# Substitutions in an antibody Fv against a gene transfer agent family protein

Target, a gene transfer agent family protein from Hyphomicrobiales (possibly one domain of it): MTAIKSPVHRAFFGDKDYDFSLAPELIDELERLTGCGVGKLCKRFFAGDFGFREVLNIIRLGLIGGGETPKAAASLVAAYGERRPIMETYPLAVAILETLALGKATNTEEEG
Starting antibody Fv, heavy and light chains, each numbered sequentially from its first residue: VH: EVQLQQSGAELVRPGASVKLSCTTSGFPGTHYTIHWVKQRPEQGLEWIGRLDVSDGDTKYDPKFQGKATITVDTSSNTAYLHLSSLTSEDTAVYYCDGVLALGTMSYWGPGTSVTVSS VL: DIVMTQSPSSLTVTTGEKVTMTCKSSQSLYVSFIDMNLLTWYQQKPGQSPKLLIYWASTRYSGVPDRFTGSGSGTDFTLSISGVQAEDLAVYYCQNLRNEPHTFGAGTKLELK

Computed backbone of the complex, before any changes:
Amino acid sequence: MTAIKSPVHRAFFGDKDYDFSLAPELIDELERLTGCGVGKLCKRFFAGDFGFREVLNIIRLGLIGGGETPKAAASLVAAYGERRPIMETYPLAVAILETLALGKATNTEEEG
Amino acid sequence: EVQLQQSGAELVRPGASVKLSCTTSGFPGTHYTIHWVKQRPEQGLEWIGRLDVSDGDTKYDPKFQGKATITVDTSSNTAYLHLSSLTSEDTAVYYCDGVLALGTMSYWGPGTSVTVSS
Amino acid sequence: DIVMTQSPSSLTVTTGEKVTMTCKSSQSLYVSFIDMNLLTWYQQKPGQSPKLLIYWASTRYSGVPDRFTGSGSGTDFTLSISGVQAEDLAVYYCQNLRNEPHTFGAGTKLELK
Repeated sequence: MTAIKSPVHRAFFGDKDYDFSLAPELIDELERLTGCGVGKLCKRFFAGDFGFREVLNIIRLGLIGGGETPKAAASLVAAYGERRPIMETYPLAVAILETLALGKATNTEEEG
Repeated sequence: EVQLQQSGAELVRPGASVKLSCTTSGFPGTHYTIHWVKQRPEQGLEWIGRLDVSDGDTKYDPKFQGKATITVDTSSNTAYLHLSSLTSEDTAVYYCDGVLALGTMSYWGPGTSVTVSS
Repeated sequence: DIVMTQSPSSLTVTTGEKVTMTCKSSQSLYVSFIDMNLLTWYQQKPGQSPKLLIYWASTRYSGVPDRFTGSGSGTDFTLSISGVQAEDLAVYYCQNLRNEPHTFGAGTKLELK
């Protein structure tokens, strides 16, 4: 009843569909890793201004928030993210951040 | 290079249905949304709805609920707009628009003309 | 639903003039978390599909001439064209991307005298 639910993006990554979510503690870690407030990070990513490691960290932390263990998330990113063309991973990171910023892209339901 | 191709013009009778297609190329994977937009002759643009290619989720403007259905076949990168129970009010050009990054990237197809004639 | 109101419905101008058109939304399009206004401007030339002109209220899309300027925030937005050229004859639409449905304004038609 008072459980806090972070918005979830579900998408294919590597071998199957995964849930991606950035809960508050993961946002804290993302800000620490990037040195950038998450609002500014979102704006940068939507404008195509991103770092290689930033992309991978968003995906990895998203996987953790989606239910993967930290070890499993790191393994998935290593297997399916680190050596892939950046245009395969960057749009996924954008989608995770879009979901964080506005909920699912269609979040017109009750806010509050 | 991102490109959207749309199916050819349709001439249909009232009460029939039509299924329009929009094939995308150059989008990276499935991390984008396909939006459909209606434009009646000499009139403005109306947002019909969109489909999130990543998970198949859809949303429609309430006035198109029951009229329009948006689907996708990811194996062919083709989105579809199904319009049912056609009337003269459905005579329009229908555009598909591929969107990502909160609209910083928006790529429009050429439009498909649908004419509903008795 | 967010109602988008554009004015004027048409403008008739001479090449070289400055034109200004407005778009008002019934609700704020501002998203404080990312400090952005989710308002997009499109240009539609006769017989063509709409083309992205300005996103986030004020950022020109790649390749758009700097004579096009978007401004405003919240509920009040403006598109200006300094030094109108013949190729700018089009209908200009604003669209809300803040909430679904992503409603359009009715458009402003730019014509030459």

Every structure and every binding outcome below comes from computation, not from measurement, so whether any of these designs really binds is unknown.

1. Introduced into the parent (the best design so far, here the starting Fv), heavy-chain D52S is predicted to produce no net change in binding to the target. Asp52 is in CDR-H2, where it makes only slight contact with the target's Lys104. Ser52 has no lasting contact at all. The likely reason is that little is lost with Asp52's charge, because heavy-chain Asp55 already forms a salt bridge with that lysine. The parent stays as it was.

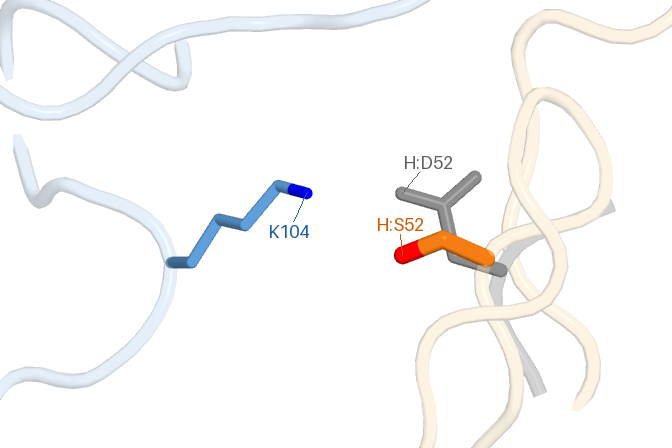
Close-up of heavy-chain D52S, with the old side chain in gray, the new one in orange and the target's Lys104 in blue. The close-ups each come from a single predicted structure, whose polar contacts are dashed; the description keeps to bonds found in a majority of the models.

2. As for heavy-chain L102F combined with light-chain R98S, the binder is predicted to end up binding far worse. Leu102, in CDR-H3, packs against the target's Phe46, Glu98 and Leu102, and its backbone hydrogen-bonds to Glu98. Arg98, in CDR-L3, only grazes the target's Leu102. The model can't place either new residue dependably, so there are no new contacts to compare, and this pair alone doesn't show which substitution does the damage. Neither is kept.

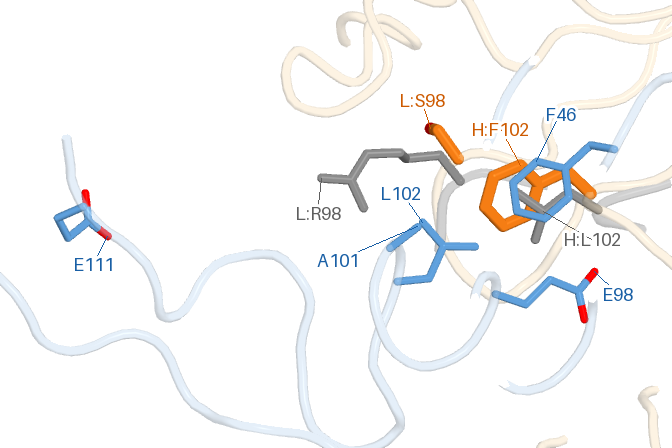
Close-up of heavy-chain L102F and light-chain R98S, with the target's Phe46, Glu98, Ala101, Leu102 and Glu111.

3. Computationally, the binder carrying heavy-chain L102F alone binds far less favorably than the parent. This variant isolates half of the previous pair: L102F is enough for a large predicted loss by itself, while the effect of R98S stays unknown. Phe102 again has no reliable modelled position. A plausible reason is size, since a phenylalanine ring is bulkier than the leucine side chain that nestles among Phe46, Glu98 and Leu102 of the target. The parent is unchanged.

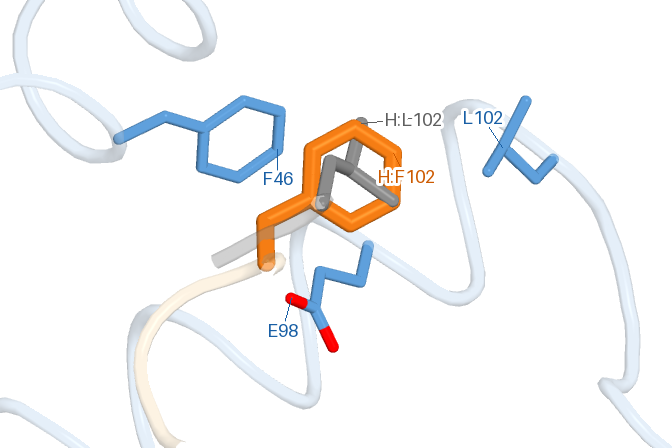
Close-up of heavy-chain L102F, with the target's Phe46, Glu98 and Leu102.

4. Introduced into the parent, heavy-chain S54Q together with light-chain E100D is predicted to produce a loss in binding to the target, a plain one but not among the largest. In CDR-H2, Gln54 still packs on the target's Ala11, as Ser54 does. In CDR-L3, Glu100 has a faint contact with Ala105 that the shorter Asp100 doesn't keep. Heavy-chain Asp57 also stops packing on Lys104. The contacts don't settle which substitution is responsible, and neither is carried forward.

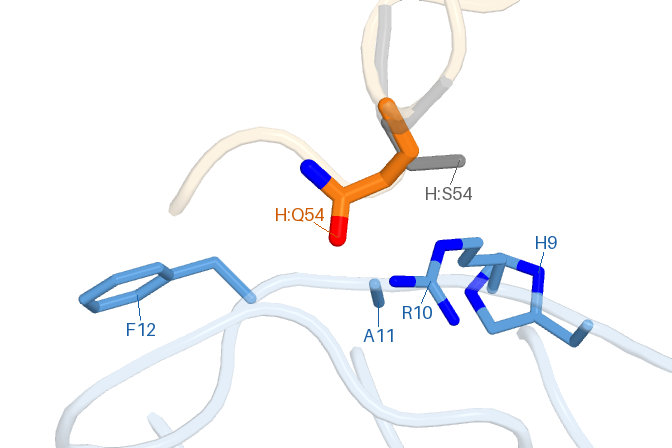
Close-up of heavy-chain S54Q, with the target's His9, Arg10, Ala11 and Phe12.

5. As for heavy-chain H31W with light-chain E100Q, the binder is predicted to end up binding far worse. His31, in CDR-H1, packs on the target's Pro91 and Leu92, while light-chain Glu100 contributes only its faint touch on Ala105. Neither Trp31 nor Gln100 gets a trustworthy position in the model. Tryptophan's much larger side chain may be hard to fit where histidine sits, but the two changes come together, so that remains a guess. The parent stands.

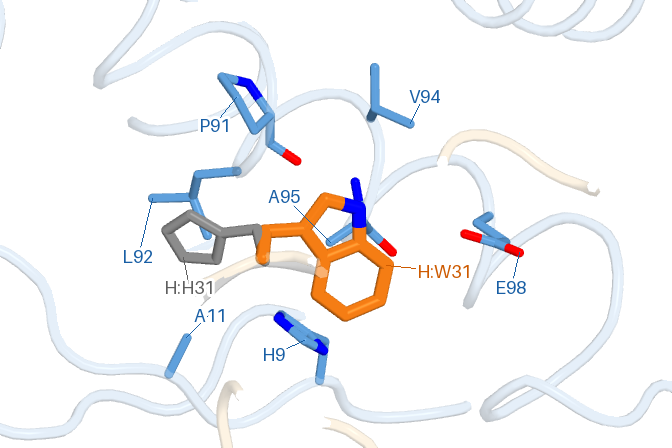
Close-up of heavy-chain H31W, with the target's His9, Ala11, Pro91, Leu92, Val94, Ala95 and Glu98.

6. Computationally, the binder carrying light-chain M36D and R98N binds far less favorably than the parent. Met36, in CDR-L1, packs on the target's Lys43, and Arg98 is in only marginal contact with Leu102. An aspartate near a lysine might look attractive on charge alone, yet the prediction goes strongly the other way. Perhaps the short, charged side chain can't replace methionine's long nonpolar one. The new residues can't be placed with confidence, and the pair can't be separated. Both are dropped.

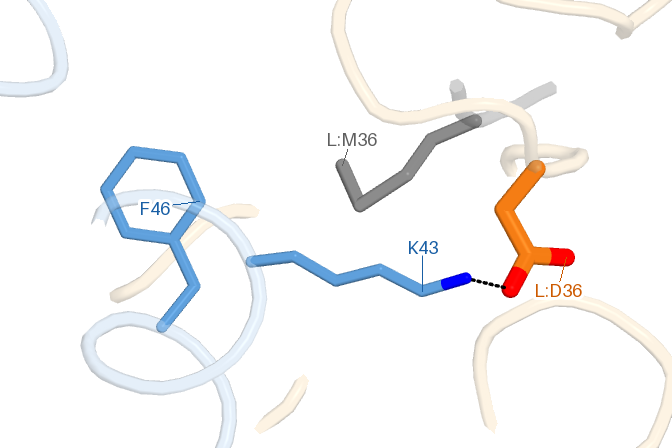
Close-up of light-chain M36D, with the target's Lys43 and Phe46.

7. Introduced into the parent, heavy-chain T104R with light-chain N99V is predicted to produce a large gain in binding to the target. Thr104, in CDR-H3, packs on Phe46 and its side chain hydrogen-bonds to that residue's backbone. Arg104 keeps both contacts, packs on Ala47 as well, and adds a hydrogen bond to Tyr90. The longer, polar side chain probably reaches more partners. In CDR-L3, neither Asn99 nor Val99 has a steady target contact. Elsewhere, heavy-chain Asp55 now packs on Arg10, heavy-chain Leu100 on Pro91, and light-chain Ile34 on Phe46. The contacts point toward Arg104, but N99V isn't tested alone. Both substitutions are carried forward in the new parent.

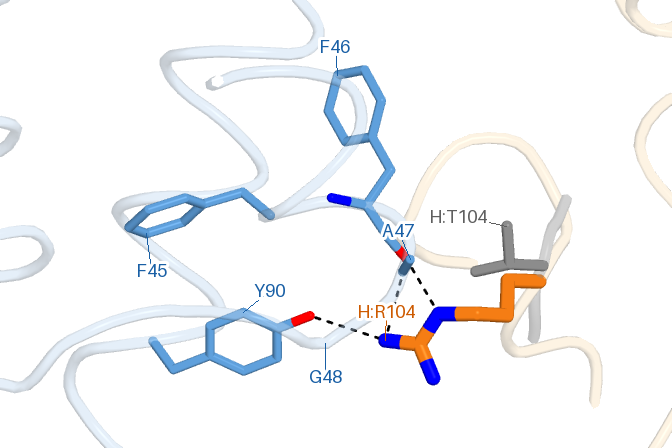
Close-up of heavy-chain T104R, with the target's Phe45, Phe46, Ala47, Gly48 and Tyr90.

8. As for heavy-chain H31L, the binder is predicted to end up binding far worse. In the parent, His31 packs on the target's Pro91 and Leu92, two nonpolar residues that leucine might be expected to suit. The model nevertheless gives Leu31 no dependable position. Leucine lacks histidine's polar ring, which may matter here, though no contact in the model proves it. This time the position is tested by itself, so the loss belongs to H31L. The parent keeps His31.

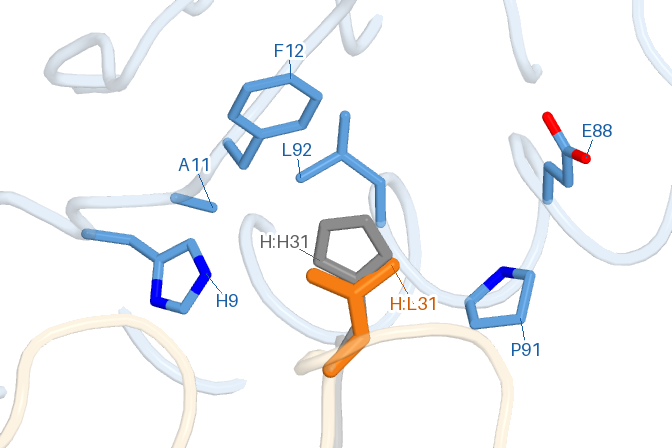
Close-up of heavy-chain H31L, with the target's His9, Ala11, Phe12, Glu88, Pro91 and Leu92.

9. Computationally, the binder carrying heavy-chain L102V binds about as well as the parent. Val102 still packs on the target's Phe46, Glu98 and Leu102, and its backbone still hydrogen-bonds to Glu98. Heavy-chain Leu100, however, loses its packing on Pro91 and Val94. Valine is nonpolar and slightly smaller than leucine, so it presumably fits the same space, unlike the bulkier phenylalanine tried earlier. With no predicted gain, Leu102 stays in the parent.

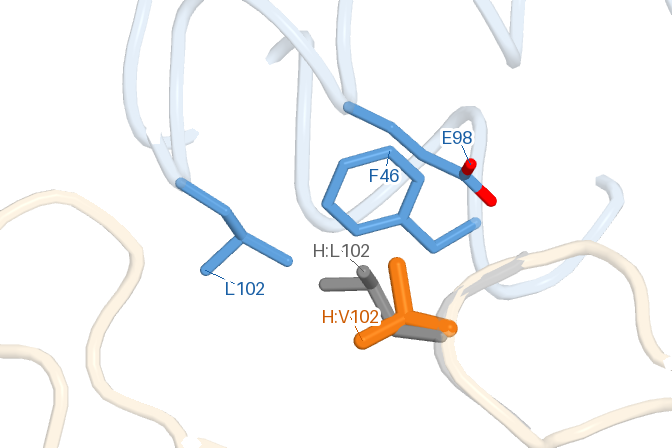
Close-up of heavy-chain L102V, with the target's Phe46, Glu98 and Leu102.

10. Introduced into the parent, heavy-chain R104S with light-chain L38H is predicted to produce a large loss in binding to the target. Arg104 holds Phe46, Ala47 and Tyr90, and serine is probably too short to span them all. Leu38, in CDR-L1, packs on the target's Leu102, a nonpolar pairing that histidine would change. Neither replacement is modelled in a reliable position, and the shares of the two can't be told apart. Neither is adopted.

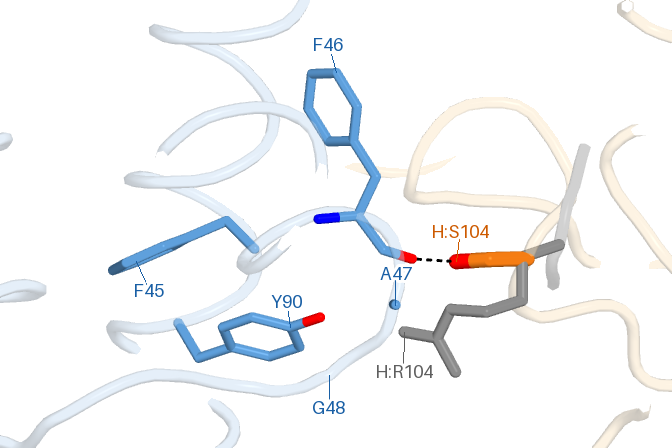
Close-up of heavy-chain R104S, with the target's Phe45, Phe46, Ala47, Gly48 and Tyr90.

11. As for heavy-chain A101D, the binder is predicted to end up binding far worse. Ala101, in CDR-H3, is a small residue that packs on the target's Phe46, while its backbone hydrogen-bonds to Glu98. Aspartate brings a negative charge close to the negatively charged Glu98, so repulsion is a reasonable inference. Asp101 has no trustworthy modelled position, so the contacts can't confirm this. Ala101 remains.

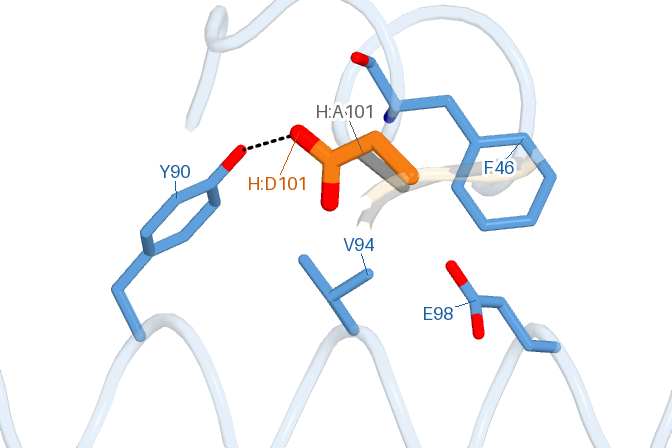
Close-up of heavy-chain A101D, with the target's Phe46, Tyr90, Val94 and Glu98.

12. Computationally, the binder carrying heavy-chain L100F binds more favorably than the parent. Leu100, in CDR-H3, packs on the target's Pro91 and Val94. Phe100 keeps both contacts and adds Tyr90. The larger aromatic ring probably covers more of this nonpolar and aromatic patch. This is a single substitution, so the predicted gain is its own. L100F joins the parent.

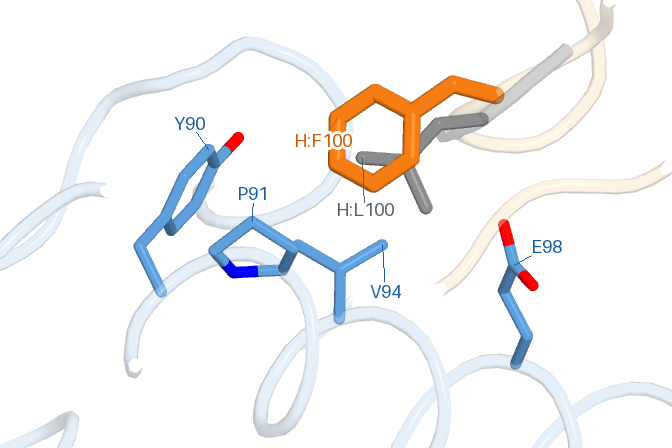
Close-up of heavy-chain L100F, with the target's Tyr90, Pro91, Val94 and Glu98.

13. Introduced into the parent, heavy-chain R104V is predicted to produce a large loss in binding to the target. Val104 still packs on Phe46, but the hydrogen bonds to the Phe46 backbone and to Tyr90 disappear, as does the packing on Ala47. In the light chain, Ile34 and Met36 no longer pack on Phe46, and Asp35 loses its salt bridge with Lys43. Valine's side chain is short and can't hydrogen-bond, which fits the missing contacts. Arg104 stays.

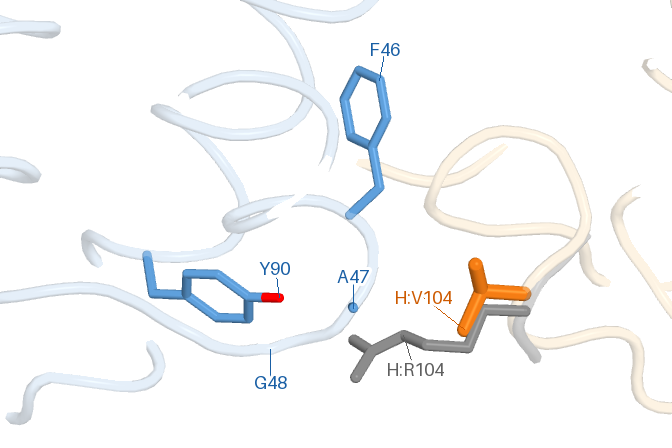
Close-up of heavy-chain R104V, with the target's Phe46, Ala47, Gly48 and Tyr90.

14. As for light-chain V31I, the binder is predicted to end up binding about as well as before. Both Val31 and Ile31, in CDR-L1, pack on the target's Leu102. Isoleucine is only slightly larger and equally nonpolar, so a similar result is unsurprising. Light-chain Ile34 does lose its packing on Phe46, without a clear predicted cost. The parent keeps Val31.

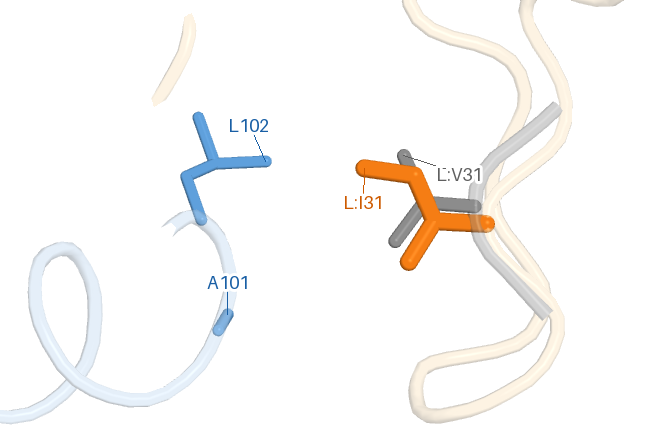
Close-up of light-chain V31I, with the target's Ala101 and Leu102.

15. Computationally, the binder carrying light-chain E100I binds comparably to the parent. Glu100 makes only a marginal contact with the target's Ala105, and Ile100 makes no steady one. Position 100 of CDR-L3 apparently has little bearing on the interface, so exchanging a charged side chain for a nonpolar one changes little. Glu100 is retained.

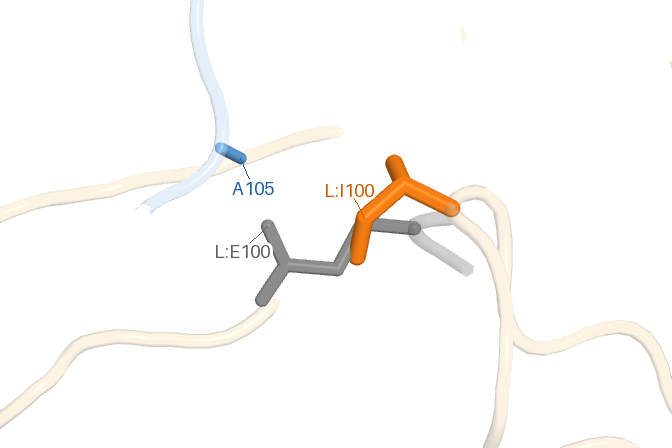
Close-up of light-chain E100I, with the target's Ala105.

16. Introduced into the parent, heavy-chain D52W is predicted to produce a gain in binding to the target. In this parent Asp52 forms a salt bridge with Lys104. Trp52 gives that up but packs on His9, Ala95, Glu98 and Lys104, and heavy-chain His31 gains a hydrogen bond to His9. In exchange, the backbone hydrogen bonds from heavy-chain Ala101 and Leu102 to Glu98 are lost. The broad aromatic side chain probably earns more through its wider contact than the salt bridge did. D52W enters the parent.

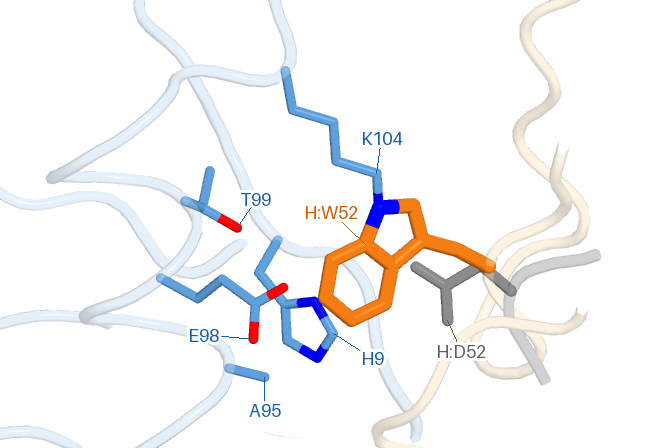
Close-up of heavy-chain D52W, with the target's His9, Ala95, Glu98, Thr99 and Lys104.

17. As for heavy-chain F100I with A101M, the binder is predicted to end up binding far worse. Phe100 packs on Tyr90, Pro91 and Val94, whereas Ile100 has no steady target contact. Met101 packs on Tyr90 and Val94 instead of the Phe46 that Ala101 touches. Heavy-chain Leu102 regains its backbone hydrogen bond to Glu98, but Arg104 loses its packing on Phe46. Losing the aromatic ring at 100 may contribute, though the two substitutions aren't separated. Neither is kept.

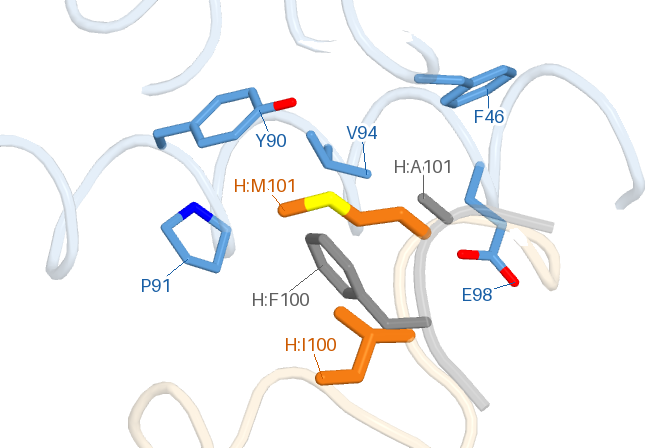
Close-up of heavy-chain F100I and A101M, with the target's Phe46, Tyr90, Pro91, Val94 and Glu98.

The best design overall is therefore the parent from variant 16, with heavy-chain D52W, L100F and T104R plus light-chain N99V, and it is predicted to bind far better than the starting Fv: VH: EVQLQQSGAELVRPGASVKLSCTTSGFPGTHYTIHWVKQRPEQGLEWIGRLWVSDGDTKYDPKFQGKATITVDTSSNTAYLHLSSLTSEDTAVYYCDGVFALGRMSYWGPGTSVTVSS VL: DIVMTQSPSSLTVTTGEKVTMTCKSSQSLYVSFIDMNLLTWYQQKPGQSPKLLIYWASTRYSGVPDRFTGSGSGTDFTLSISGVQAEDLAVYYCQNLRVEPHTFGAGTKLELK

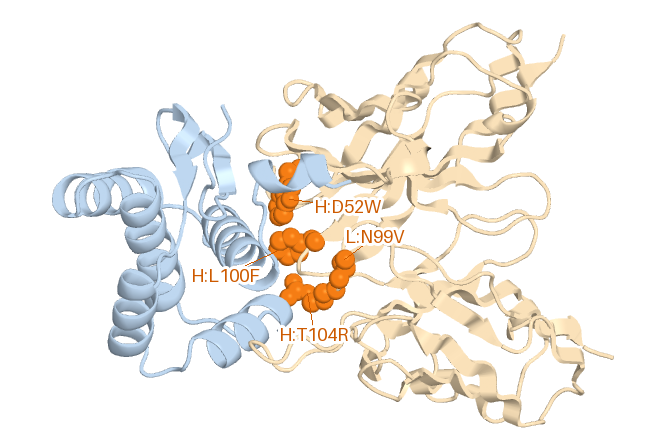
The whole final complex, with the target in pale blue, the binder in pale orange and the side chains that differ from the start as orange spheres.

What does this target want from a binder? The predictions favor a heavy chain that carries much of the interface. Position 104 wants a long, polar side chain such as arginine to hold Phe46, Ala47 and Tyr90; valine is predicted to be far worse, and serine looks poor too, though it was tried only alongside L38H. Position 100 favors an aromatic ring against Tyr90, Pro91 and Val94. Position 52 tolerates serine in place of aspartate but does better with a broad tryptophan. Position 102 wants a mid-sized nonpolar residue, leucine or valine, and not phenylalanine. Position 101 should stay small and uncharged: aspartate fails alone, while the case against methionine is shared with F100I. His31 is best left alone, since leucine fails by itself and tryptophan fails in a pair.

In the light chain, position 31 accepts valine or isoleucine against the target's Leu102, and position 100 matters little. Keeping Met36 and Leu38 nonpolar is the cautious choice, although their replacements were tested only in pairs. The benefit of Val99 is unproven.